# Binder substitutions against a PBP domain-containing protein

The target is a PBP domain-containing protein from Pseudomonadota.

Target sequence: MLLTDSMPALAGETQVAVIVSSRAPRVAFDRAMLRAIYLKKIFIGQNGRRLIPVNLPPGNPLRDAFSHALIDMRDAQLQEYWNRQYFQGISPPYVLGSQKAVVRFVAGTPGAIGYVWPCHVDSSVHAVLMISLPTPVAGPDPEACPANPQP

Starting minibinder, 90 residues: MKKLIIKFKGNTYEFWADEEGEVIMQHIFGTENGAQKEFDIFFNALKKVAKEMKLSEDNMEEVVKETVKRYYPDDDDIKDLEIEEIEEDD

The two are predicted to dock like this:
């Protein structure tokens, strides 16, 4: 029995919300499907709509944590992966400047998928998957959520 | 909406502004090892200049040119820059 995934969040664990437009059909996602979407191995959703994964800027702490948790590749492996995809005509996800920009883009773009800290979720989007991340990596995050009052 | 196709140093990018002046960019094509690092460097430079110049749909080309002028001062780099504006239906 694995206790870590079924337990309430503890101090030092943070959840990230994977979001789609509130106007999007409710489609079940799991981590394996999300990984395939972010690696551009899956282009079309089960509803026939193009899937448009979006990423945060390079060096963003949430992006780093999300990518390590979901993709699980060393930086050199990931660079080699994307270099091969270019020769097949496949581009990496769009990069957006902030979590607020991700919410705006996802809300207004059919088929878009993004990730944000839960406090950025508003009525224009809804979370289709919550992913637990390890304690946040060091580095400033200008869009961090307010600290948990019970440290 | 208006978007730019940018060809620069062997890379092709799609670049535009959202309604709040944030950069949206995709690395369409790159032919060399390190193309991802080139994307990262260029994106971060564009983001800084976009904030300073208050990026909008109306000044996208100026933001790109200023970014190259500021962060890529070699004369051959600016000559390598090609920008095409395209319009997409929403």
């Amino acid at each position: 029995m694995l206790l870590t995934d079924s337990m309430p969040a503890l101090a030092g664990e943070t959840q990230v919300a994977v979001i789609v437009s509130s106007r999007a059909p409710r489609v079940a996602f799991d981590r394996a499907m999300l990984r395939a979407i972010y690696l551009k191995k899956i282009f079309i959703g089960q509803n026939g709509r193009r899937l448009i994964p979006v990423n945060l800027p390079p060096g963003n702490p949430l992006r780093d944590a999300f990518s390590h948790a979901l993709i699980d590749m060393r930086d050199a492996q990931l660079q080699e992966y994307w270099n091969r995809q270019y020769f097949q005509g496949i581009s990496p996800p769009y990069v957006l400047g902030s979590q607020k920009a991700v919410v705006r883009f996802v809300a207004g773009t059919p088929g878009a998928i993004g990730y944000v800290w839960p406090c950025h979720v508003d009525s224009s989007v809804h979370a289709v998957l919550m992913i637990s991340l390890p304690t946040p990596v060091a580095g400033p995050d200008p869009e961090a959520c307010p600290a948990n009052p019970q440290p | 909406m208006k978007k730019l196709i940018i060809k620069f140093k062997g890379n092709t990018y799609e670049f535009w502004a959202d309604e709040e002046g944030e950069v949206i960019m995709q690395h369409i094509f790159g032919t060399e090892n390190g193309a991802q690092k080139e994307f990262d460097i260029f994106f971060n430079a564009l983001k800084k200049v976009a904030k300073e110049m208050k990026l909008s749909e109306d000044n996208m080309e100026e933001v790109v040119k200023e970014t190259v002028k500021r962060y890529y001062p070699d004369d051959d780099d600016i000559k390598d820059l090609e920008i095409e504006e395209i319009e997409e239906d929403d």

All structures and binding changes described here came from computational prediction and scoring, not from experiment.

## H27Y, F29M, F43L and N44M

With H27Y and F29M in the binder's third strand and F43L and N44M in its first helix, predicted binding was sharply reduced. Binder H27 and F29 had lain against target Y86, H27 also hydrogen-bonding to it, while binder F43 covered target P57, P58 and V95. Binder N44 had only grazed target P58. The design could not be placed reliably, so the loss could not be traced to one substitution.

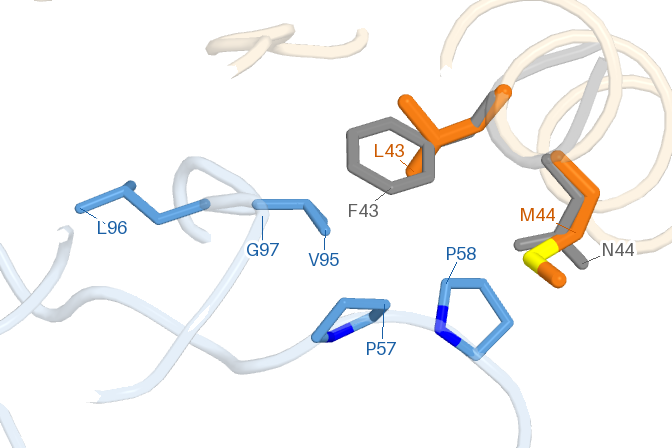
F43L and N44M, laid onto the earlier design's pose, near target P57, P58 and V95, with old side chains gray, new ones orange and target residues blue. These views use one predicted model apiece and draw its polar contacts as dashes; some don't hold up in repeat predictions, and the text doesn't count them.

## M25A

M25A, in the third strand, improved the modelled interface and became the incumbent. Alanine kept the methionine's backbone hydrogen bond to target V95, and binder F29 gained contact with target F87. Because position 25 bound through its main chain, a smaller side chain may have let the strand settle more closely against the target.

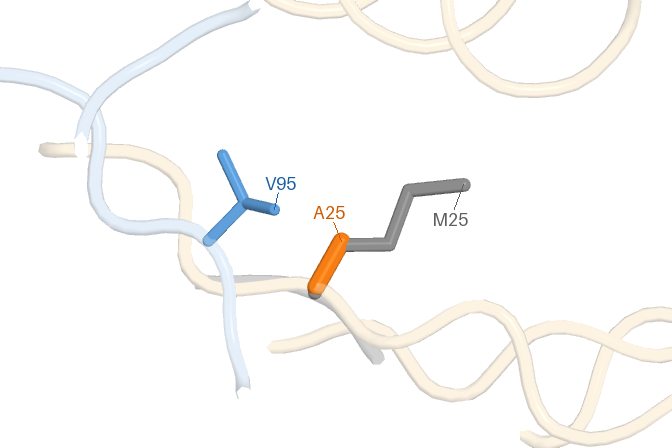
M25A beside target V95.

## I24L and F43Y

The design carrying I24L and F43Y was far inferior by the score and was discarded. In the binder's third strand, L24 retained target L96 and reached target F105. On the helix, Y43 kept the phenylalanine's contacts and added a hydrogen bond to the backbone of target G97. Only the contact between binder F29 and target F87 disappeared, which hardly explained so large a drop.

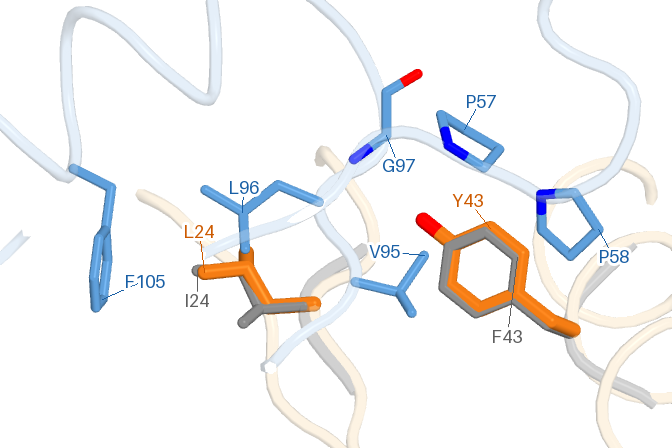
F43Y and I24L with target P57, P58, V95, L96, G97 and F105.

## F29L and D40W

F29L and D40W together greatly reduced predicted binding, and neither was kept. Binder F29 had rested on the aromatic target residues Y86 and F87, and binder D40, in the first helix, on target P58. No dependable pose emerged. Losing the ring at 29 or forcing a bulky indole against the proline could each have been responsible.

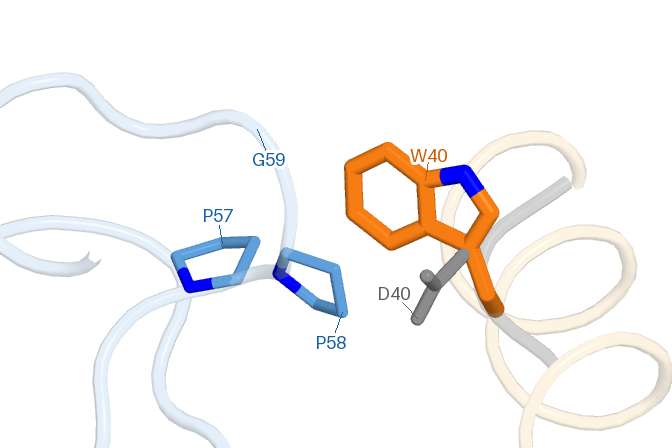
D40W near target P57, P58 and G59.

## D18M, E20W, Q36N and N44Y

The modelled interface deteriorated badly with D18M, E20W, Q36N and N44Y, and the incumbent stood. Binder M18, in the second strand, traded a salt bridge with target R104 for contact with target F105, while W20 in the following loop still lay against that arginine. On the binder's helix, N36 left target W82, N83 and Y86 for target P58 and D75, and Y44 found no lasting partner.

The pose shifted, breaking hydrogen bonds from binder V23 to target G97 and from binder H27 to target Y86. New packing elsewhere apparently did not compensate.

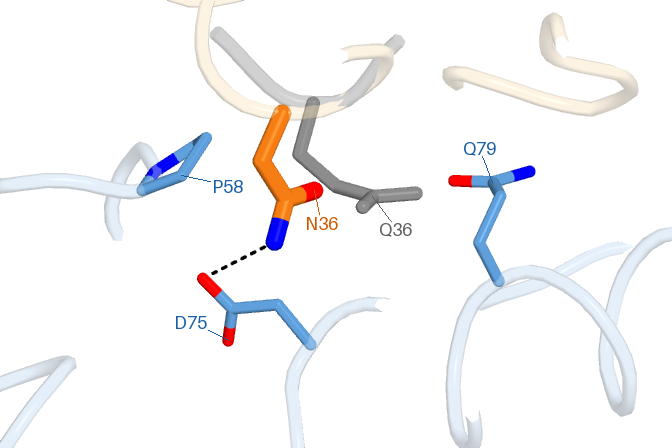
Q36N near target P58, D75 and Q79, with the old binder laid onto the new pose.

## Q26K

Q26K alone, in the third strand, made the design far inferior by the score, and it was dropped. Lysine still lay against target S91 and Y94, but it lost the glutamine's hydrogen bond to the backbone of target P92 and brought a positive charge close to target K40. The missing bond and the repulsion probably outweighed a new interaction between binder E14 and target Y94.

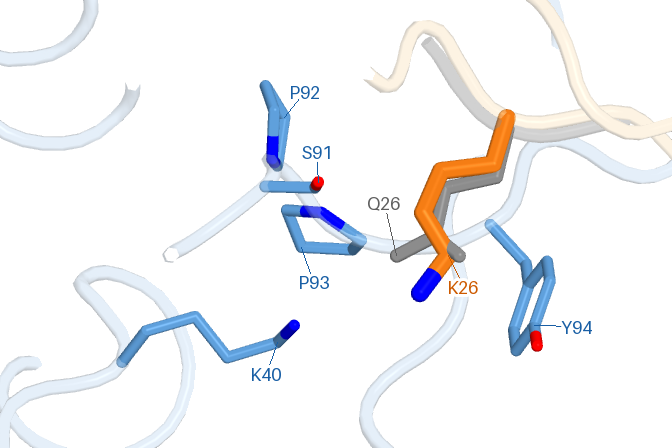
Q26K among target K40, S91, P92, P93 and Y94.

## D18E, I28L, Q36M and M53K

Predicted binding fell steeply with D18E, I28L, Q36M and M53K, so the incumbent remained. Despite keeping the charge, binder E18 lost the salt bridge to target R104. Binder L28 touched target Y86 in place of a backbone hydrogen bond to target S91. Binder M36 gave up hydrogen bonds to target N83 and Y86 and moved toward target P58, D75, L78 and Q79. Binder position 53 stayed off the interface. Exchanging directional polar bonds for nonpolar contact was a plausible cause.

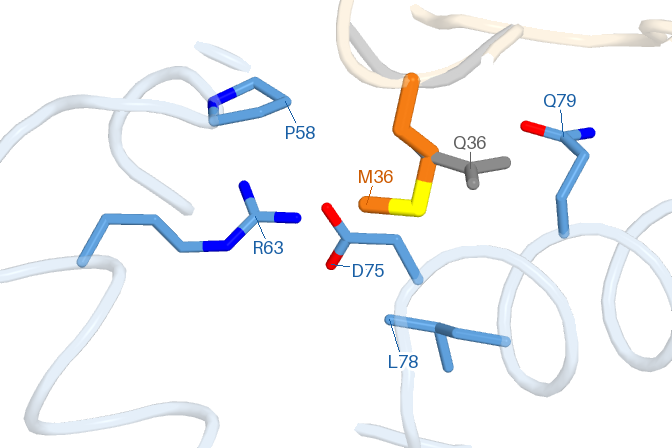
Q36M near target P58, D75, L78 and Q79, with the old binder laid onto the new pose.

## A25I and K47M

A25I and K47M gave a much poorer modelled interface and were not adopted. Binder I25 preserved the backbone bond to target V95 but restored bulk where trimming had helped. In the first helix, binder M47 still touched target G97, though it lost the lysine's hydrogen bond to that backbone and its contact with target P57. This design alone could not separate the two effects.

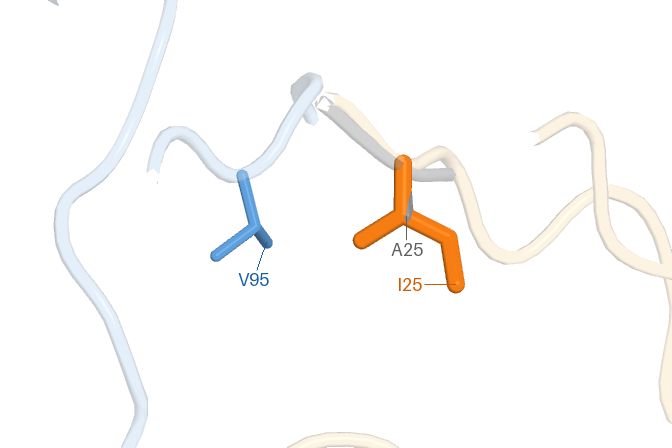
A25I beside target V95.

## E22M and I24V

The third-strand pair E22M and I24V was far inferior by the score and was set aside. Binder E22 had lain against target A101, and binder I24 against target L96. Removing an acid near target R104 or shortening the hydrophobic side chain may have hurt, but the pose was too uncertain to tell.

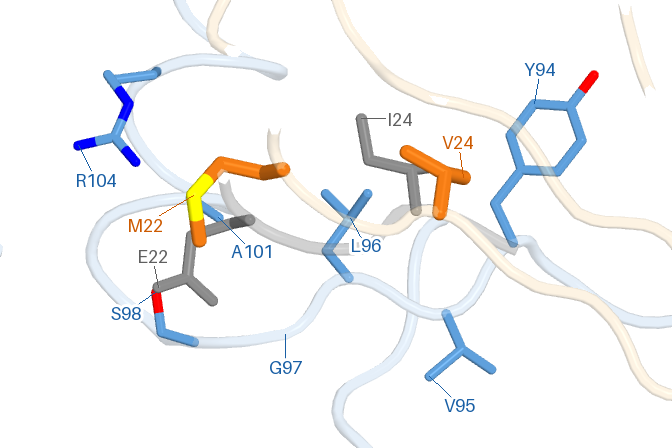
E22M and I24V near target L96, S98, A101 and R104.

## D18S and A25L

D18S with A25L strongly reduced predicted binding, leaving the incumbent in place. Serine could not replace the salt bridge from binder D18 to target R104, and leucine enlarged the binder residue paired with target V95. Both were plausible liabilities, although the model gave no trustworthy placement to check them against.

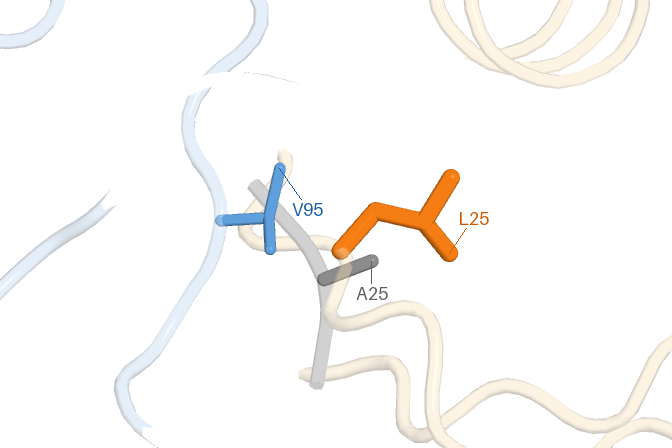
A25L beside target V95.

## G30K and K47M

With G30K and K47M, predicted binding improved, and this design became the incumbent. In the binder's third strand, K30 laid its long side chain against target Y86, which glycine had scarcely reached. Binder M47 contacted target P57 and G97 without the lysine's hydrogen bond, and binder E22 gained a hydrogen bond to target S98. Binder F29 left target Y86 and F87, and binder Q36 lost its bond to target Y86.

Neither substitution could be credited alone. However, K47M was tolerated here, which made A25I the likelier problem in their earlier pairing.

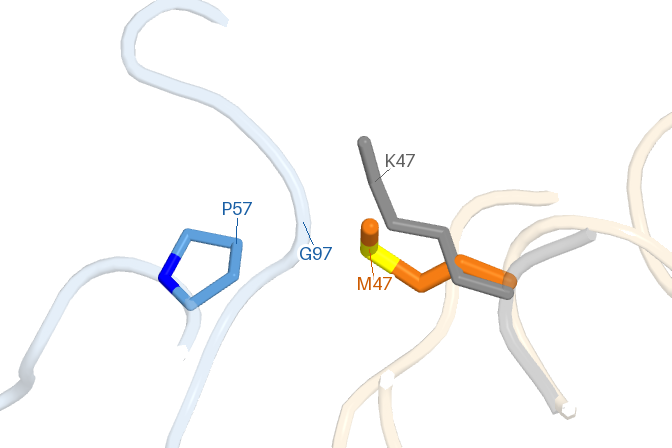
K47M beside target P57 and G97.

## E20D

E20D, in the loop before the third strand, was inferior by the score and was not retained. Aspartate kept the contact with target R104 and even added a salt bridge, but binder E22 lost its hydrogen bond to target S98. The shorter acid may have secured its ion pair at the expense of the neighbouring strand's fit.

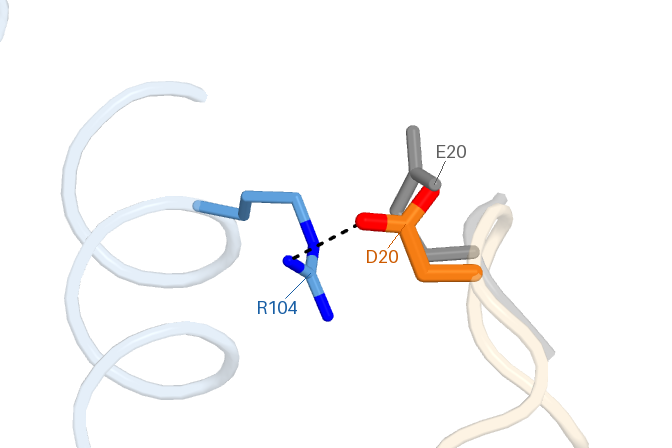
E20D beside target R104.

## W16F, I41K, N44L and Y71L

The modelled interface improved with W16F, I41K, N44L and Y71L, and all were carried into the new incumbent. In the binder's second strand, F16 stayed on target Y94, which binder E14 and I24 now also engaged, perhaps because the smaller ring left room. On the helix, binder L44 replaced a hydrogen bond to the backbone of target P58 with nonpolar packing on that proline, while binder F43 withdrew from it. Binder positions 41 and 71, in the first and second helices, had no persistent target contact before or after. The gain belonged to the set as a whole.

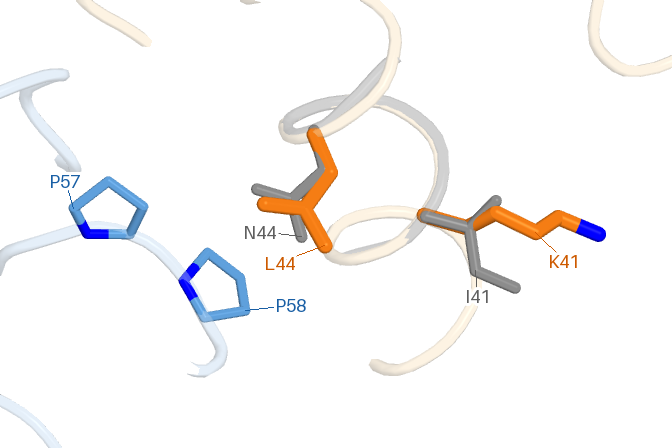
N44L and I41K, with target P57 and P58.

## E19D and F43L

E19D and F43L reduced predicted binding, and the incumbent was kept. Binder E19, in a loop, had only brushed target R104, and aspartate made no stable contact. Binder F43 had spanned target P57, V95 and L96, whereas leucine reached only V95. Binder F39 also lost that valine. Thinner coverage of this hydrophobic patch was the likelier explanation.

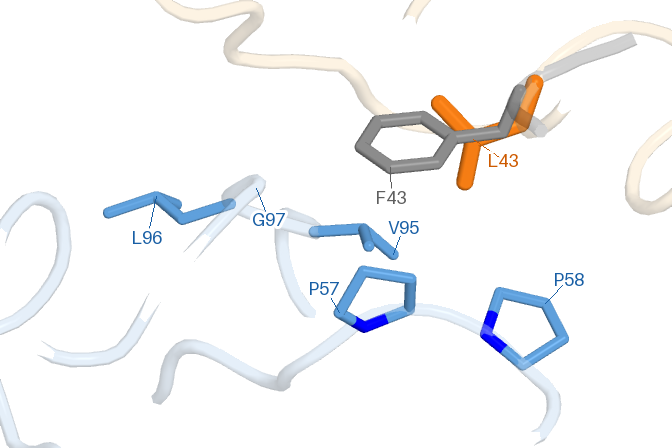
F43L with target P57, P58, V95, L96 and G97.

## F16W, A25I, A35N and S56T

The combination of F16W, A25I, A35N and S56T was far inferior by the score and was rejected. Binder W16 still touched target Y94, but binder E14 stopped packing there. Binder I25 kept its backbone bond, while binder F43 exchanged target L96 for P58. The binder's loop positions 35 and 56 remained off the interface. Crowding at 16 or 25 would fit the earlier results, though neither was isolated here.

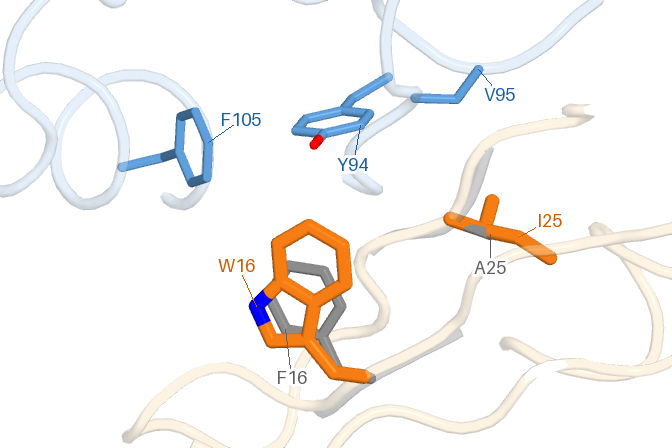
F16W and A25I near target Y94, V95 and F105.

## E14F

E14F, in the second strand, caused a large deterioration of the modelled interface and was not kept. Phenylalanine still lay against target Y94 but could not form the glutamate's hydrogen bond to it. The salt bridge from binder E22 to target R104 also vanished. Position 14 therefore seemed to need a polar partner for the tyrosine more than another ring.

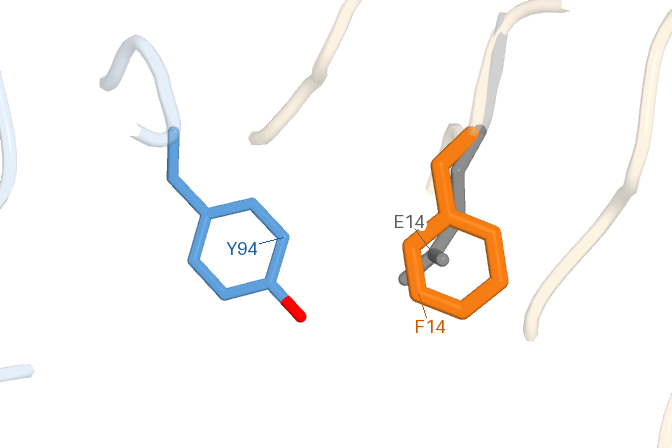
E14F beside target Y94.

## E32A and D40S

Predicted binding was much reduced by E32A and D40S, and the incumbent held. Binder A32 lost a marginal loop contact with target F87, while binder S40 still touched target P58. Larger changes appeared elsewhere, as binder E22, I24 and L44 lost target R104, F105 and P58, respectively. The local contacts did not explain these wider losses.

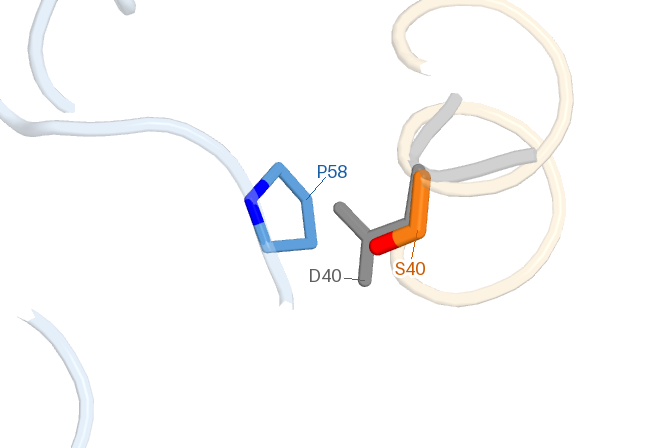
D40S beside target P58.

## E14K, E22P, K30R and M47N

E14K, E22P, K30R and M47N produced a design far inferior by the score, which was discarded. Binder E14 had engaged target Y94, binder E22 target S98, A101 and R104, binder K30 target N83 and Y86, and binder M47 target P57 and G97. No credible pose remained. Proline at 22 was a reasonable suspect because it removed the acid and could distort the strand, but any of the substitutions might have contributed.

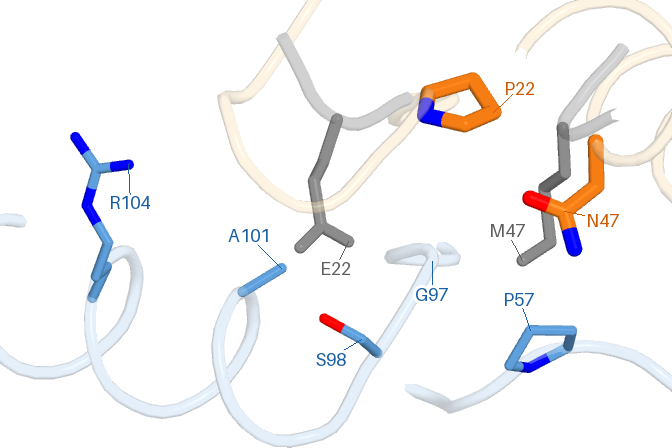
E22P and M47N near target P57, G97, S98, A101 and R104.

## What the target wants from a binder

The best design carried W16F, M25A, G30K, I41K, N44L, K47M and Y71L. It was far superior to the start by the score, and its interface was predicted with confidence.

Best design: MKKLIIKFKGNTYEFFADEEGEVIAQHIFKTENGAQKEFDKFFLALMKVAKEMKLSEDNMEEVVKETVKRLYPDDDDIKDLEIEEIEEDD

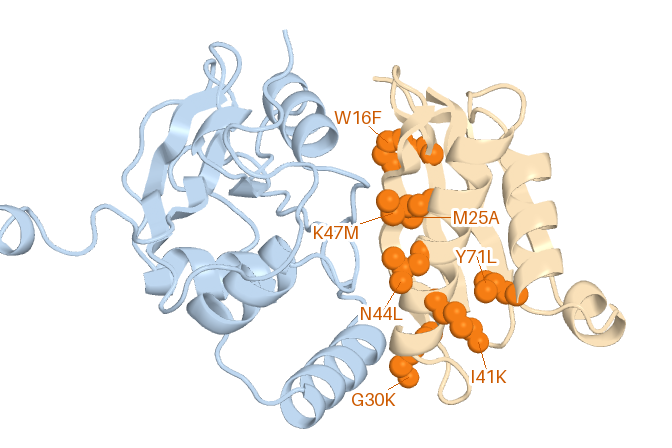
The final complex, with the target pale blue, the binder pale orange and side chains that differ from the start as orange spheres.

The predictions favored a binder strand running along the target loop from S91 to S98, with backbone hydrogen bonds from binder V23, A25 and I28 to target G97, V95 and S91. Binder position 25 did best small: alanine beat methionine directly, and every design with isoleucine or leucine there was much inferior. Binder 26 favored a neutral glutamine bonded to the backbone of target P92 over a positive charge beside target K40.

Around that strand, the favored arrangement placed binder E14, F16 and I24 on target Y94, with I24 also covering target L96 and F105. Binder D18, E20 and E22 offered acids to target R104. Binder H27 and K30 combined packing on target Y86 with hydrogen bonds to target Y86 and N83, respectively. On the helix, binder F39, F43, L44 and M47 gave nonpolar cover to the patch formed by target P57, P58, V95, L96 and G97, with binder D40 also against the target's P58.

Single substitutions argued against lysine at binder 26, phenylalanine at 14 and aspartate at 20. Combined substitutions suggested, less firmly, keeping D18, I24, D40 and F43. An added salt bridge or hydrogen bond did not ensure better predicted binding, and the predictions favored designs that preserved the strand pairing and the polar bonds around it.